Interviewer: This site on LppE, a mycobacterial lipoprotein, mixes polar strands with loops carrying charges, valines and a tryptophan. How does a nanobody cover the greasy parts without stranding the polar ones?

The target sequence is: MEARTIKVLINGSDTGHHLVDCTQVRWLWTLKTLKDDPGITAQLETGGDVVAKLVQINNLGGFTGTFGQDVTGAAQASLRNGTFTIVGTAVGWYDDKPGERSSARFEIITAC

The starting nanobody is: EVQLVESGGGLVQAGGSLRLSCVASGIDLRLLVVAWYRQPPGNERDWVATIGDGRTAIADSVKGRFTVSRDNAKNTLYLQMNSLEPEDTATYYCWDFIFEIWGQGTLVTVSS

In silico complex, binder last:
Amino acid sequence: MEARTIKVLINGSDTGHHLVDCTQVRWLWTLKTLKDDPGITAQLETGGDVVAKLVQINNLGGFTGTFGQDVTGAAQASLRNGTFTIVGTAVGWYDDKPGERSSARFEIITAC
Amino acid sequence: EVQLVESGGGLVQAGGSLRLSCVASGIDLRLLVVAWYRQPPGNERDWVATIGDGRTAIADSVKGRFTVSRDNAKNTLYLQMNSLEPEDTATYYCWDFIFEIWGQGTLVTVSS
């Protein structure tokens, strides 16, 4: 059975092995780990330039937070040779200080 | 313009329950990371709970008595406070990590 995986780094640290479910409706891709916690959901559009729309991080590297296009954070995305790459920043909290606004850098890589 | 408005505060006897609301406007609540804080009379604001998309954190001092939830259709966060104690007397605020906006607060008074 072929495993479909997604690599997620938080602040440069590998968060381990993750299985991914990738779906596409027209130009919108949704990349979602099979587990929600810990896990990640990412959305991108591919109808022109590849654009990151949303990244929601649940308990990866001790971090929980969100990137949202035109709302918070920043991200760039690409699709090359069947591989999605999303790099950016999200705003949220770390498990040891959940009342403090924090940020994390993320890198997401998957061939679905 | 993004705004947060708290409501539901009041006078309640020890052992009672109260549900506070925090209504967001100008933004979809699902894109926010929001925390509840409280400020007892004459004291600093204390963190109570944080909620993002799919994950919550609760302060140890109220764990088991307070829960946090949201209703995305109403763009509203809730703080359910059970088994209230006089030490829970405070002005309760919601605060948004993304835009760093405070609500105006709602007063909770717990009598002996």
């Amino acid at each position: 059975m072929e495993a479909r995986t997604i690599k997620v780094l938080i602040n440069g640290s590998d968060t381990g092995h993750h299985l991914v479910d990738c779906t596409q409706v027209r130009w919108l891709w949704t990349l979602k780990t099979l587990k929600d916690d810990p896990g990640i959901t990412a959305q991108l559009e591919t109808g022109g330039d590849v654009v990151a729309k949303l990244v929601q991080i649940n308990n990866l590297g001790g971090f929980t937070g969100t990137f949202g296009q035109d709302v918070t954070g920043a991200a760039q995305a690409s699709l090359r040779n069947g591989t999605f790459t999303i790099v950016g920043t999200a705003v949220g909290w770390y498990d040891d200080k959940p009342g403090e606004r924090s940020s994390a850098r993320f890198e997401i890589i998957t061939a679905c | 313009e993004v705004q947060l408005v708290e409501s539901g505060g009041g006078l309640v006897q020890a052992g009672g329950s109260l549900r506070l609301s925090c209504v967001a406007s100008g933004i979809d609540l699902r894109l926010l990371v929001v925390a509840w804080y409280r400020q007892p009379p004459g004291n600093e604001r204390d963190w109570v709970a944080t909620i993002g998309d799919g994950r919550t954190a609760i302060a140890d001092s109220v764990k088991g008595r307070f829960t946090v939830s949201r209703d995305n259709a109403k763009n509203t966060l809730y703080l359910q406070m059970n088994s209230l104690e006089p030490e829970d007397t405070a002005t309760y605020y919601c605060w948004d990590f993304i835009f760093e906006i405070w609500g105006q607060g709602t007063l909770v008074t717990v009598s002996s």

Designer: We can follow that through swaps in the binder. Every structure and outcome here comes from computation, with nothing measured. Each step is compared with the parent, the best design so far, and only favorable steps carry forward. Numbering is sequential along each chain, not by antibody convention.

Interviewer: We begin in CDR2 with D53G and R55K. D53 hydrogen-bonds to target Q56, while R55 forms salt bridges with target D37 and D95 and touches N59, T64 and W93.

Designer: The pair is computed to be unfavorable. K55 keeps only the D37 bridge, and G53 hardly reaches the target. Losing side-chain contact with Q56 may contribute.

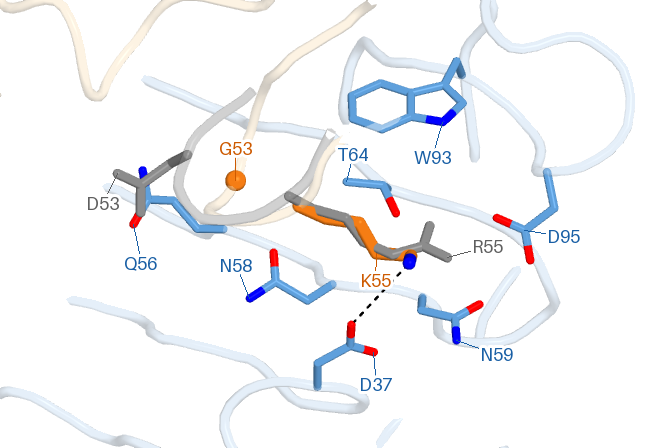
D53G and R55K near target D37, Q56 and D95, with old side chains gray, new ones orange and target residues blue. Throughout, dashed lines are the polar contacts of just the one model drawn; the text counts only contacts that most of the models share.

Interviewer: What about R55T, removing that bridging charge, with T56S, where the threonine has no lasting contact?

Designer: That is computed to be neutral. T55 hydrogen-bonds to target D37 and N58, and the binder's G54 backbone also bonds to N58, perhaps offsetting the lost bridges.

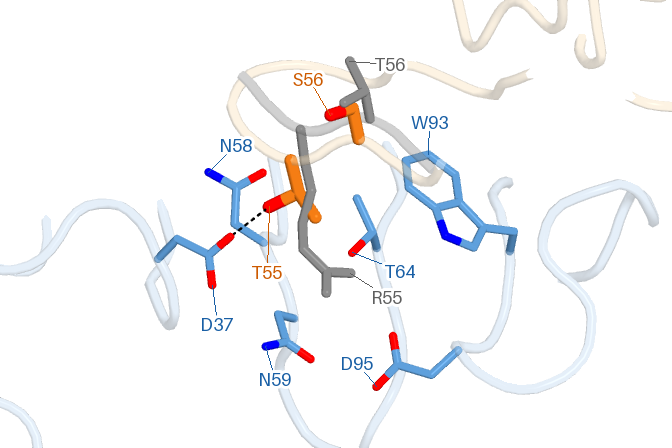
R55T and T56S beside target D37, N58 and T64.

Interviewer: And R55S at the same arginine, with I51Y, where isoleucine grazes target W93?

Designer: This step is computed to be unfavorable. Y51 still only grazes W93. S55 rests against target T64 and W93 without hydrogen bonds, so arginine's polar contacts apparently go unreplaced.

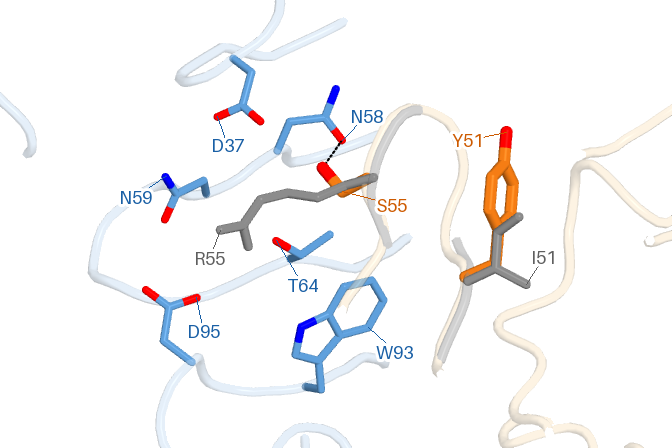
I51Y and R55S with target D37, T64 and W93.

Interviewer: Next come V33Y and W95D. V33 in CDR1 touches target W93, and W95 in CDR3 lies against target R101.

Designer: Together they are computed to be strongly unfavorable. Y33 adds a hydrogen bond to target T66, but D95 has no steady partner, and CDR1 leaves target V71. Extra bulk at 33 or the missing tryptophan could be responsible.

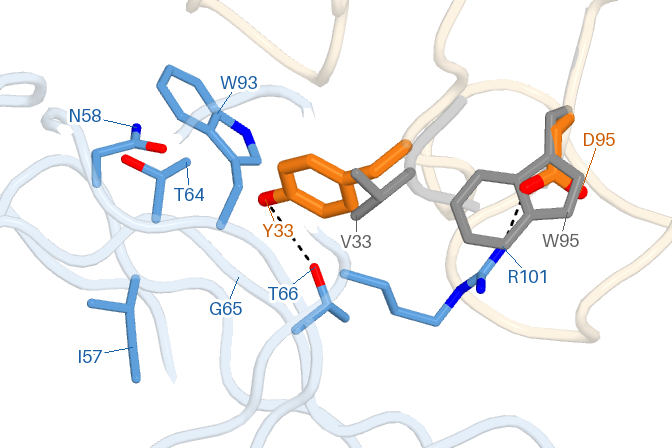
V33Y and W95D with target T66, W93 and R101.

Interviewer: Suppose R55T replaces the bridging arginine again, alongside G54V, where glycine has no regular partner.

Designer: That is computed to be favorable, giving a new parent. V54 meets target D36 and N58, with a backbone bond to N58, and T55 hydrogen-bonds to target D37. Binder D53 also bonds to N58. Since R55T with T56S is neutral, valine's added surface plausibly helps.

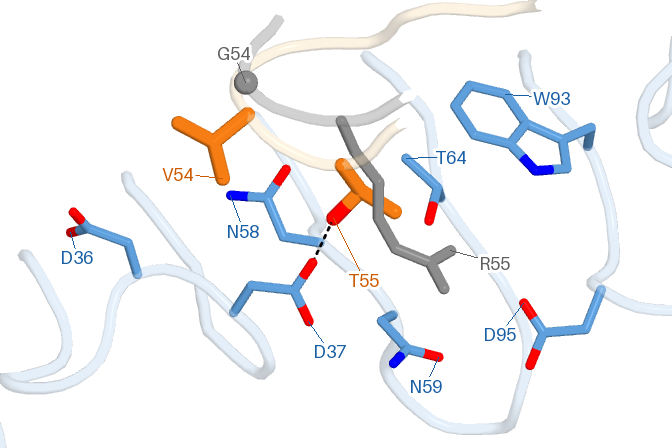
G54V and R55T beside target D36, D37 and N58.

Interviewer: Now T55G and I98S. T55 bonds to target D37, and I98 covers target V71, T72 and V91.

Designer: The computed effect is neutral. G55 makes only glancing contact, but S98 hydrogen-bonds to T72, and binder D53 moves its bond from target N58 to Q56. Gains may balance losses.

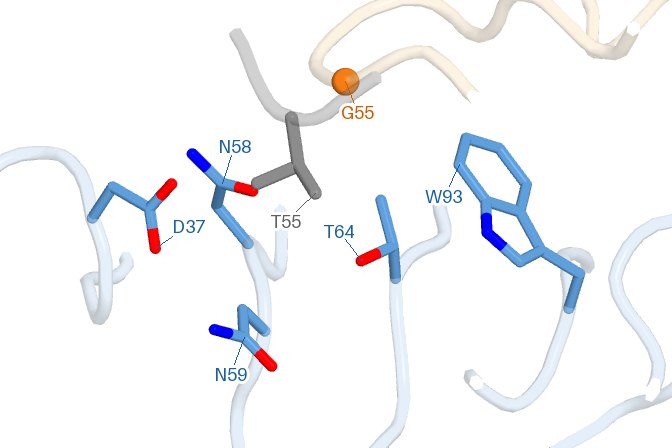
T55G near target D37, T64 and W93.

Interviewer: What of R30L and G52T? R30's backbone bonds to target Q56, and G52 skims target T64 and W93.

Designer: They are computed to be very unfavorable. T52 presses on W93, while L30 loses the backbone bond and binder D53 loses target Q56 and N58. Position 52 may lack room for a side chain, though neither swap is isolated.

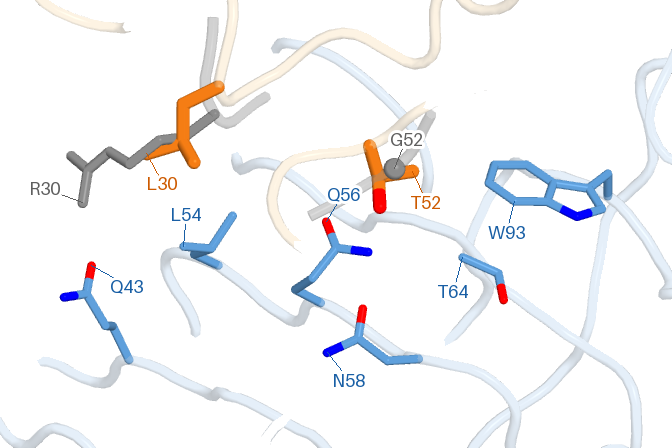
R30L and G52T with target Q56, N58 and W93.

Interviewer: Then L29S and R30Q. L29 has no stable contact, and R30 has that backbone bond.

Designer: This pair is computed to be favorable, and both join the parent. Q30 keeps the bond, S29 stays uninvolved, and binder F97 gains contact with target G99. Those contacts don't really explain the improvement.

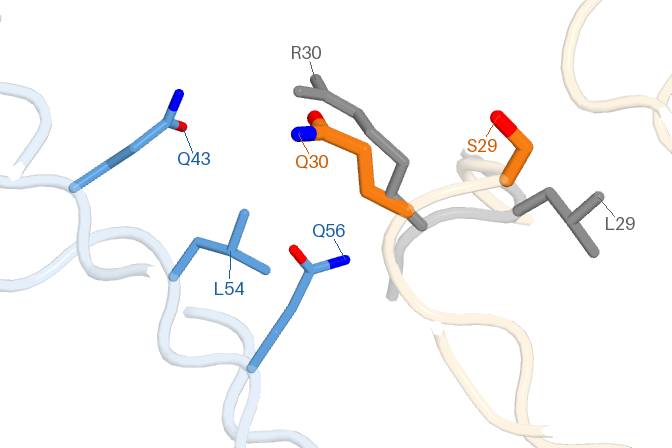
L29S and R30Q near target Q43, L54 and Q56.

Interviewer: How about V33L and F97W? V33 touches target W93. F97 nestles among target G92, W93, G99, E100 and R101, its backbone bonding to R101.

Designer: The result is computed to be sharply unfavorable. W97 keeps those contacts and adds target P98, but L33 loses W93. Either larger side chain may fit poorly.

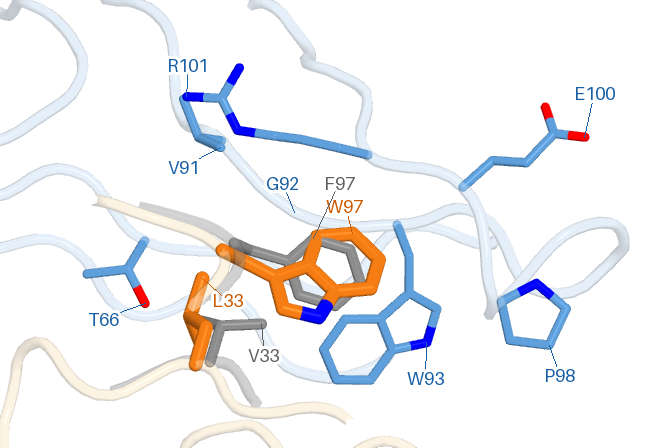
V33L and F97W among target G92, W93, P98 and R101.

Interviewer: Consider T55S and W95M, at the binder's contacts with target D37 and R101, respectively.

Designer: These are computed to make little difference. S55 retains the D37 hydrogen bond, while M95 loses steady contact. That suggests the tryptophan is dispensable here.

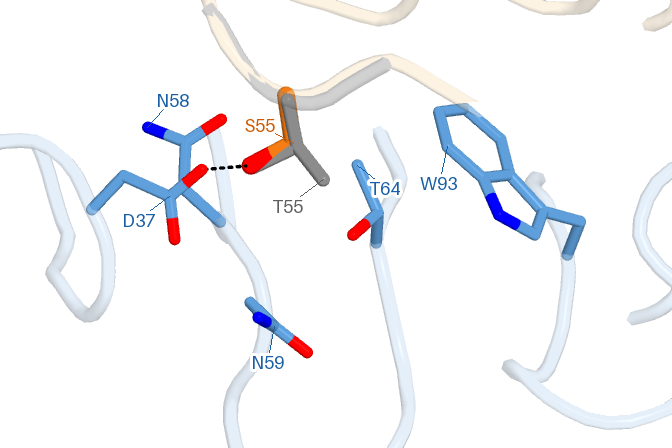
T55S beside target D37 and T64.

Interviewer: And L31N with T55V? L31 leans on target V71, and T55 bonds to target D37.

Designer: That combination is computed to be unfavorable. N31 still touches V71, and V55 sits against target N58, N59, T64 and W93 but has no hydroxyl for D37. Mismatched polarity at either position could explain it.

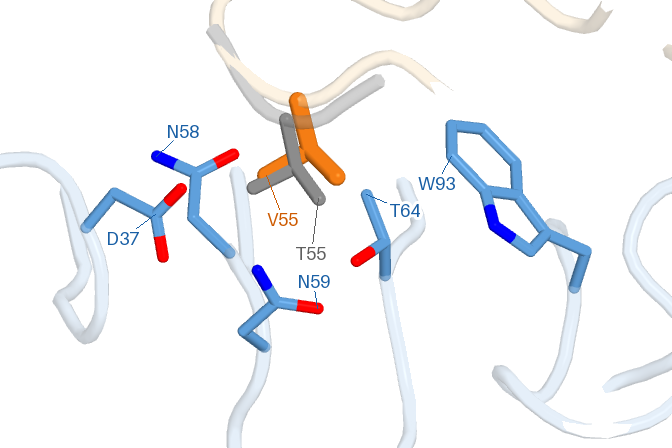
T55V with target D37, N58, N59 and T64.

Interviewer: T55R restores arginine at the D37 contact, while I98E changes the residue lying on target T72 and V91. What happens?

Designer: It is computed to be strongly unfavorable. R55 bridges to target D37 and D95, and E98 to target R101, yet CDR1 loses its target Q56 bond and shifts its packing. The salt bridges may not repay that disruption and the cost of stripping water from charges.

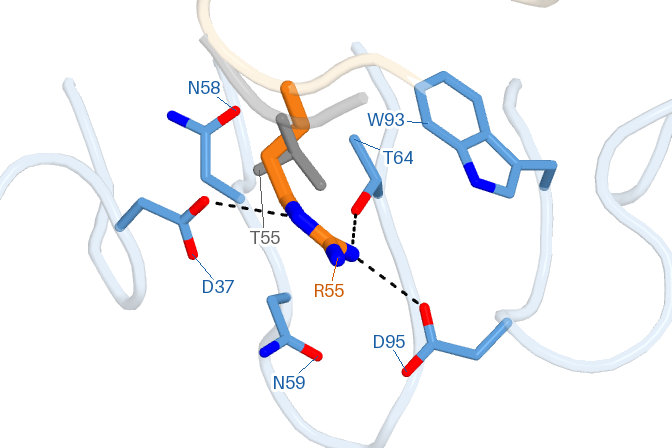
T55R near target D37, T64 and D95.

Interviewer: Next are F97L and E100Y. F97 spans the target loop from G92 to R101, and the binder's E100 touches R101.

Designer: This is computed to be unfavorable. Both new residues contact only R101, and the backbone bond to it comes from binder I98 instead. Uncovering target G92 and W93 is a plausible cost.

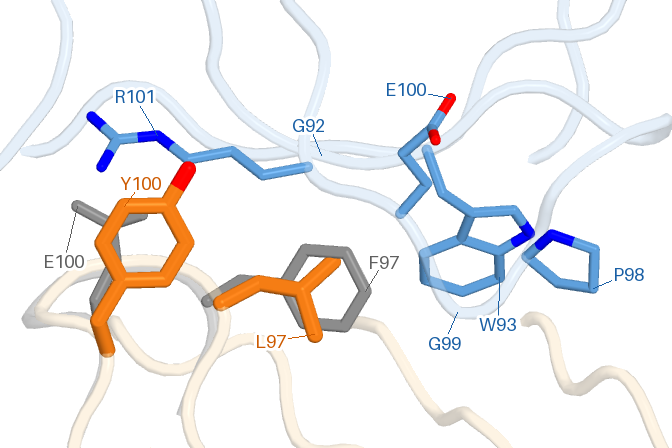
Binder F97L and E100Y with target G92, W93 and R101.

Interviewer: What about T50I and D53N? T50 touches target W93 and bonds to the target's P98 backbone. D53 touches target Q56 and bonds to N58.

Designer: The computed effect is unfavorable. N53 bonds to Q56 instead, and I50 keeps W93 but loses the P98 bond. Threonine's hydroxyl may matter, although the swaps aren't separated.

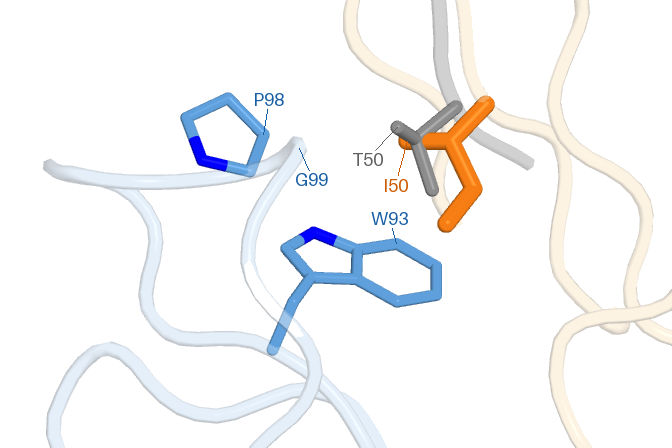
T50I beside target W93, P98 and G99.

Interviewer: Take F97W and F99W, where the phenylalanines meet the target's G92 to R101 loop and V71, respectively.

Designer: They are computed to be markedly unfavorable. Both tryptophans keep those partners, but binder W95 loses target R101 and binder I98 loses target V91. The larger rings may displace their neighbors.

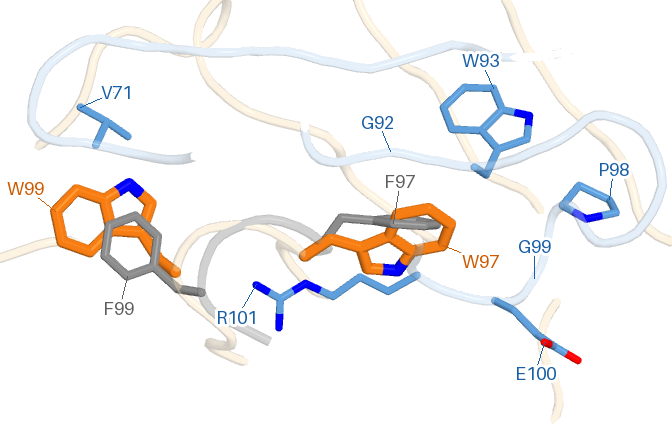
F97W and F99W with target V71, W93 and R101.

Interviewer: Now D53I, at the contact with target Q56 and N58, plus F97Y against that same loop.

Designer: The step is computed to be neutral. I53 keeps Q56 without the N58 bond. Y97 bonds to the target's P98 backbone but gives up target G99 and E100, possibly an even trade overall.

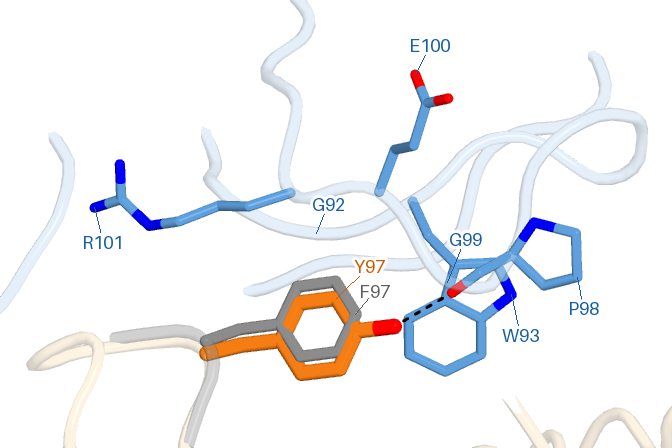
F97Y near target W93, P98 and R101.

Interviewer: And if F97Y at that loop comes with G52R, where glycine just brushes target T64 and W93?

Designer: Then it is computed to be heavily unfavorable. Y97 makes the same contacts as before. R52 reaches target Q56, N58, T64, G65 and W93, while binder T50, D53 and V54 each lose a contact. Again, crowding at 52 seems likely.

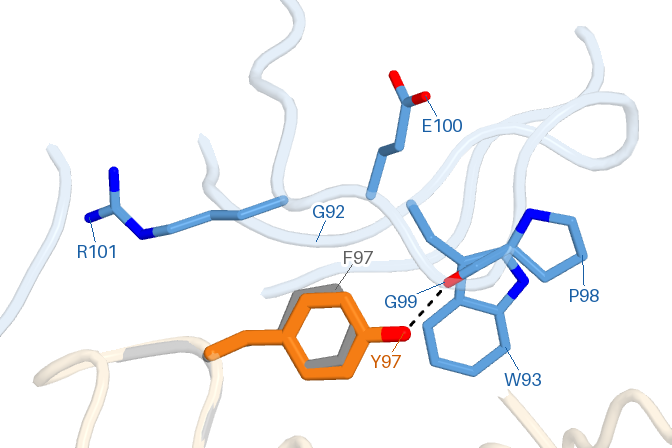
F97Y with target G92, P98 and R101.

Interviewer: What about D53K and F97H, replacing the aspartate on target Q56 and N58 and the phenylalanine on the loop?

Designer: Those are computed to be very unfavorable. K53 scarcely reaches Q56, and H97 holds target G92 and R101 but loses W93. Thinner packing at both positions may be why.

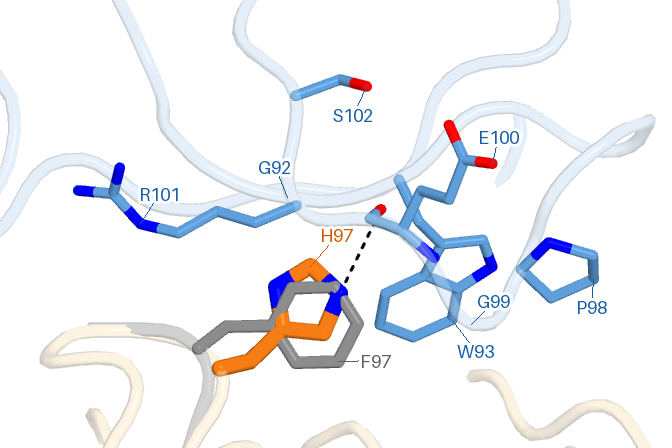
F97H among target G92, W93 and R101.

Interviewer: And D53I with F97M, starting from those same contacts?

Designer: This pair is computed to be favorable and is kept. I53 rests on target Q56. M97 covers target G92, W93 and R101, retaining the backbone bond, and binder L31 gains target T66 and G68. Since D53I with F97Y is neutral, methionine outperforms tyrosine in this setting, perhaps because it flexes to fit.

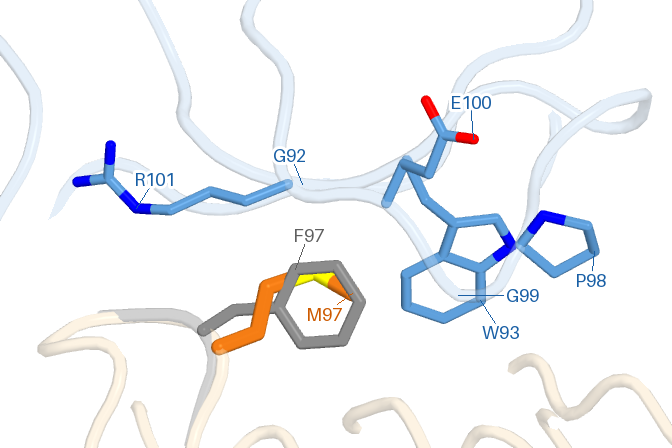
F97M beside target G92, W93 and R101.

Interviewer: Which design comes out best overall?

Designer: That one, carrying L29S, R30Q, D53I, G54V, R55T and F97M. It is computed to be far more favorable than the start, with a confidently predicted interface.

Its sequence is: EVQLVESGGGLVQAGGSLRLSCVASGIDSQLLVVAWYRQPPGNERDWVATIGIVTTAIADSVKGRFTVSRDNAKNTLYLQMNSLEPEDTATYYCWDMIFEIWGQGTLVTVSS

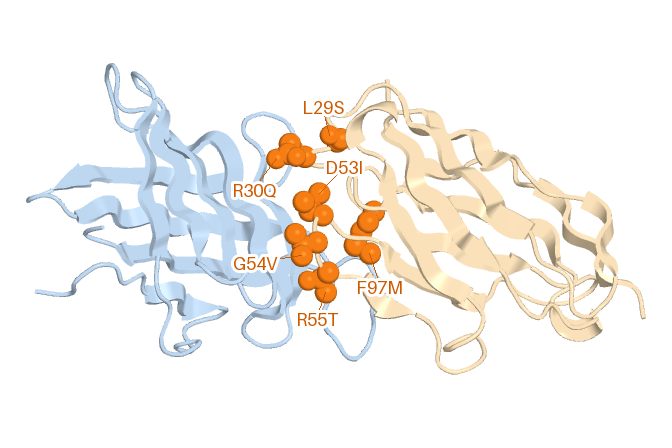
The final complex, with the target pale blue, the binder pale orange and side chains that differ from the start as orange spheres.

Interviewer: So what does this target want from a binder?

Designer: The predictions favor close packing with a few well-placed hydrogen bonds. In CDR2, that means threonine at 50 for the target's P98 backbone, branched nonpolar residues at 53 and 54 against target Q56, N58 and D36, and a small hydroxyl at 55 for target D37. In CDR1, they favor keeping L31 on target V71, V33 on target W93 and the backbone bond from 30 to target Q56. In CDR3, they favor flexible, nonpolar methionine at 97, spanning target G92, W93 and R101.

They disfavor designs that enlarge binder G52 or V33, put tryptophan at 97, or gain salt bridges at the expense of existing contacts. Because the swaps come in pairs, each single-position preference remains an inference.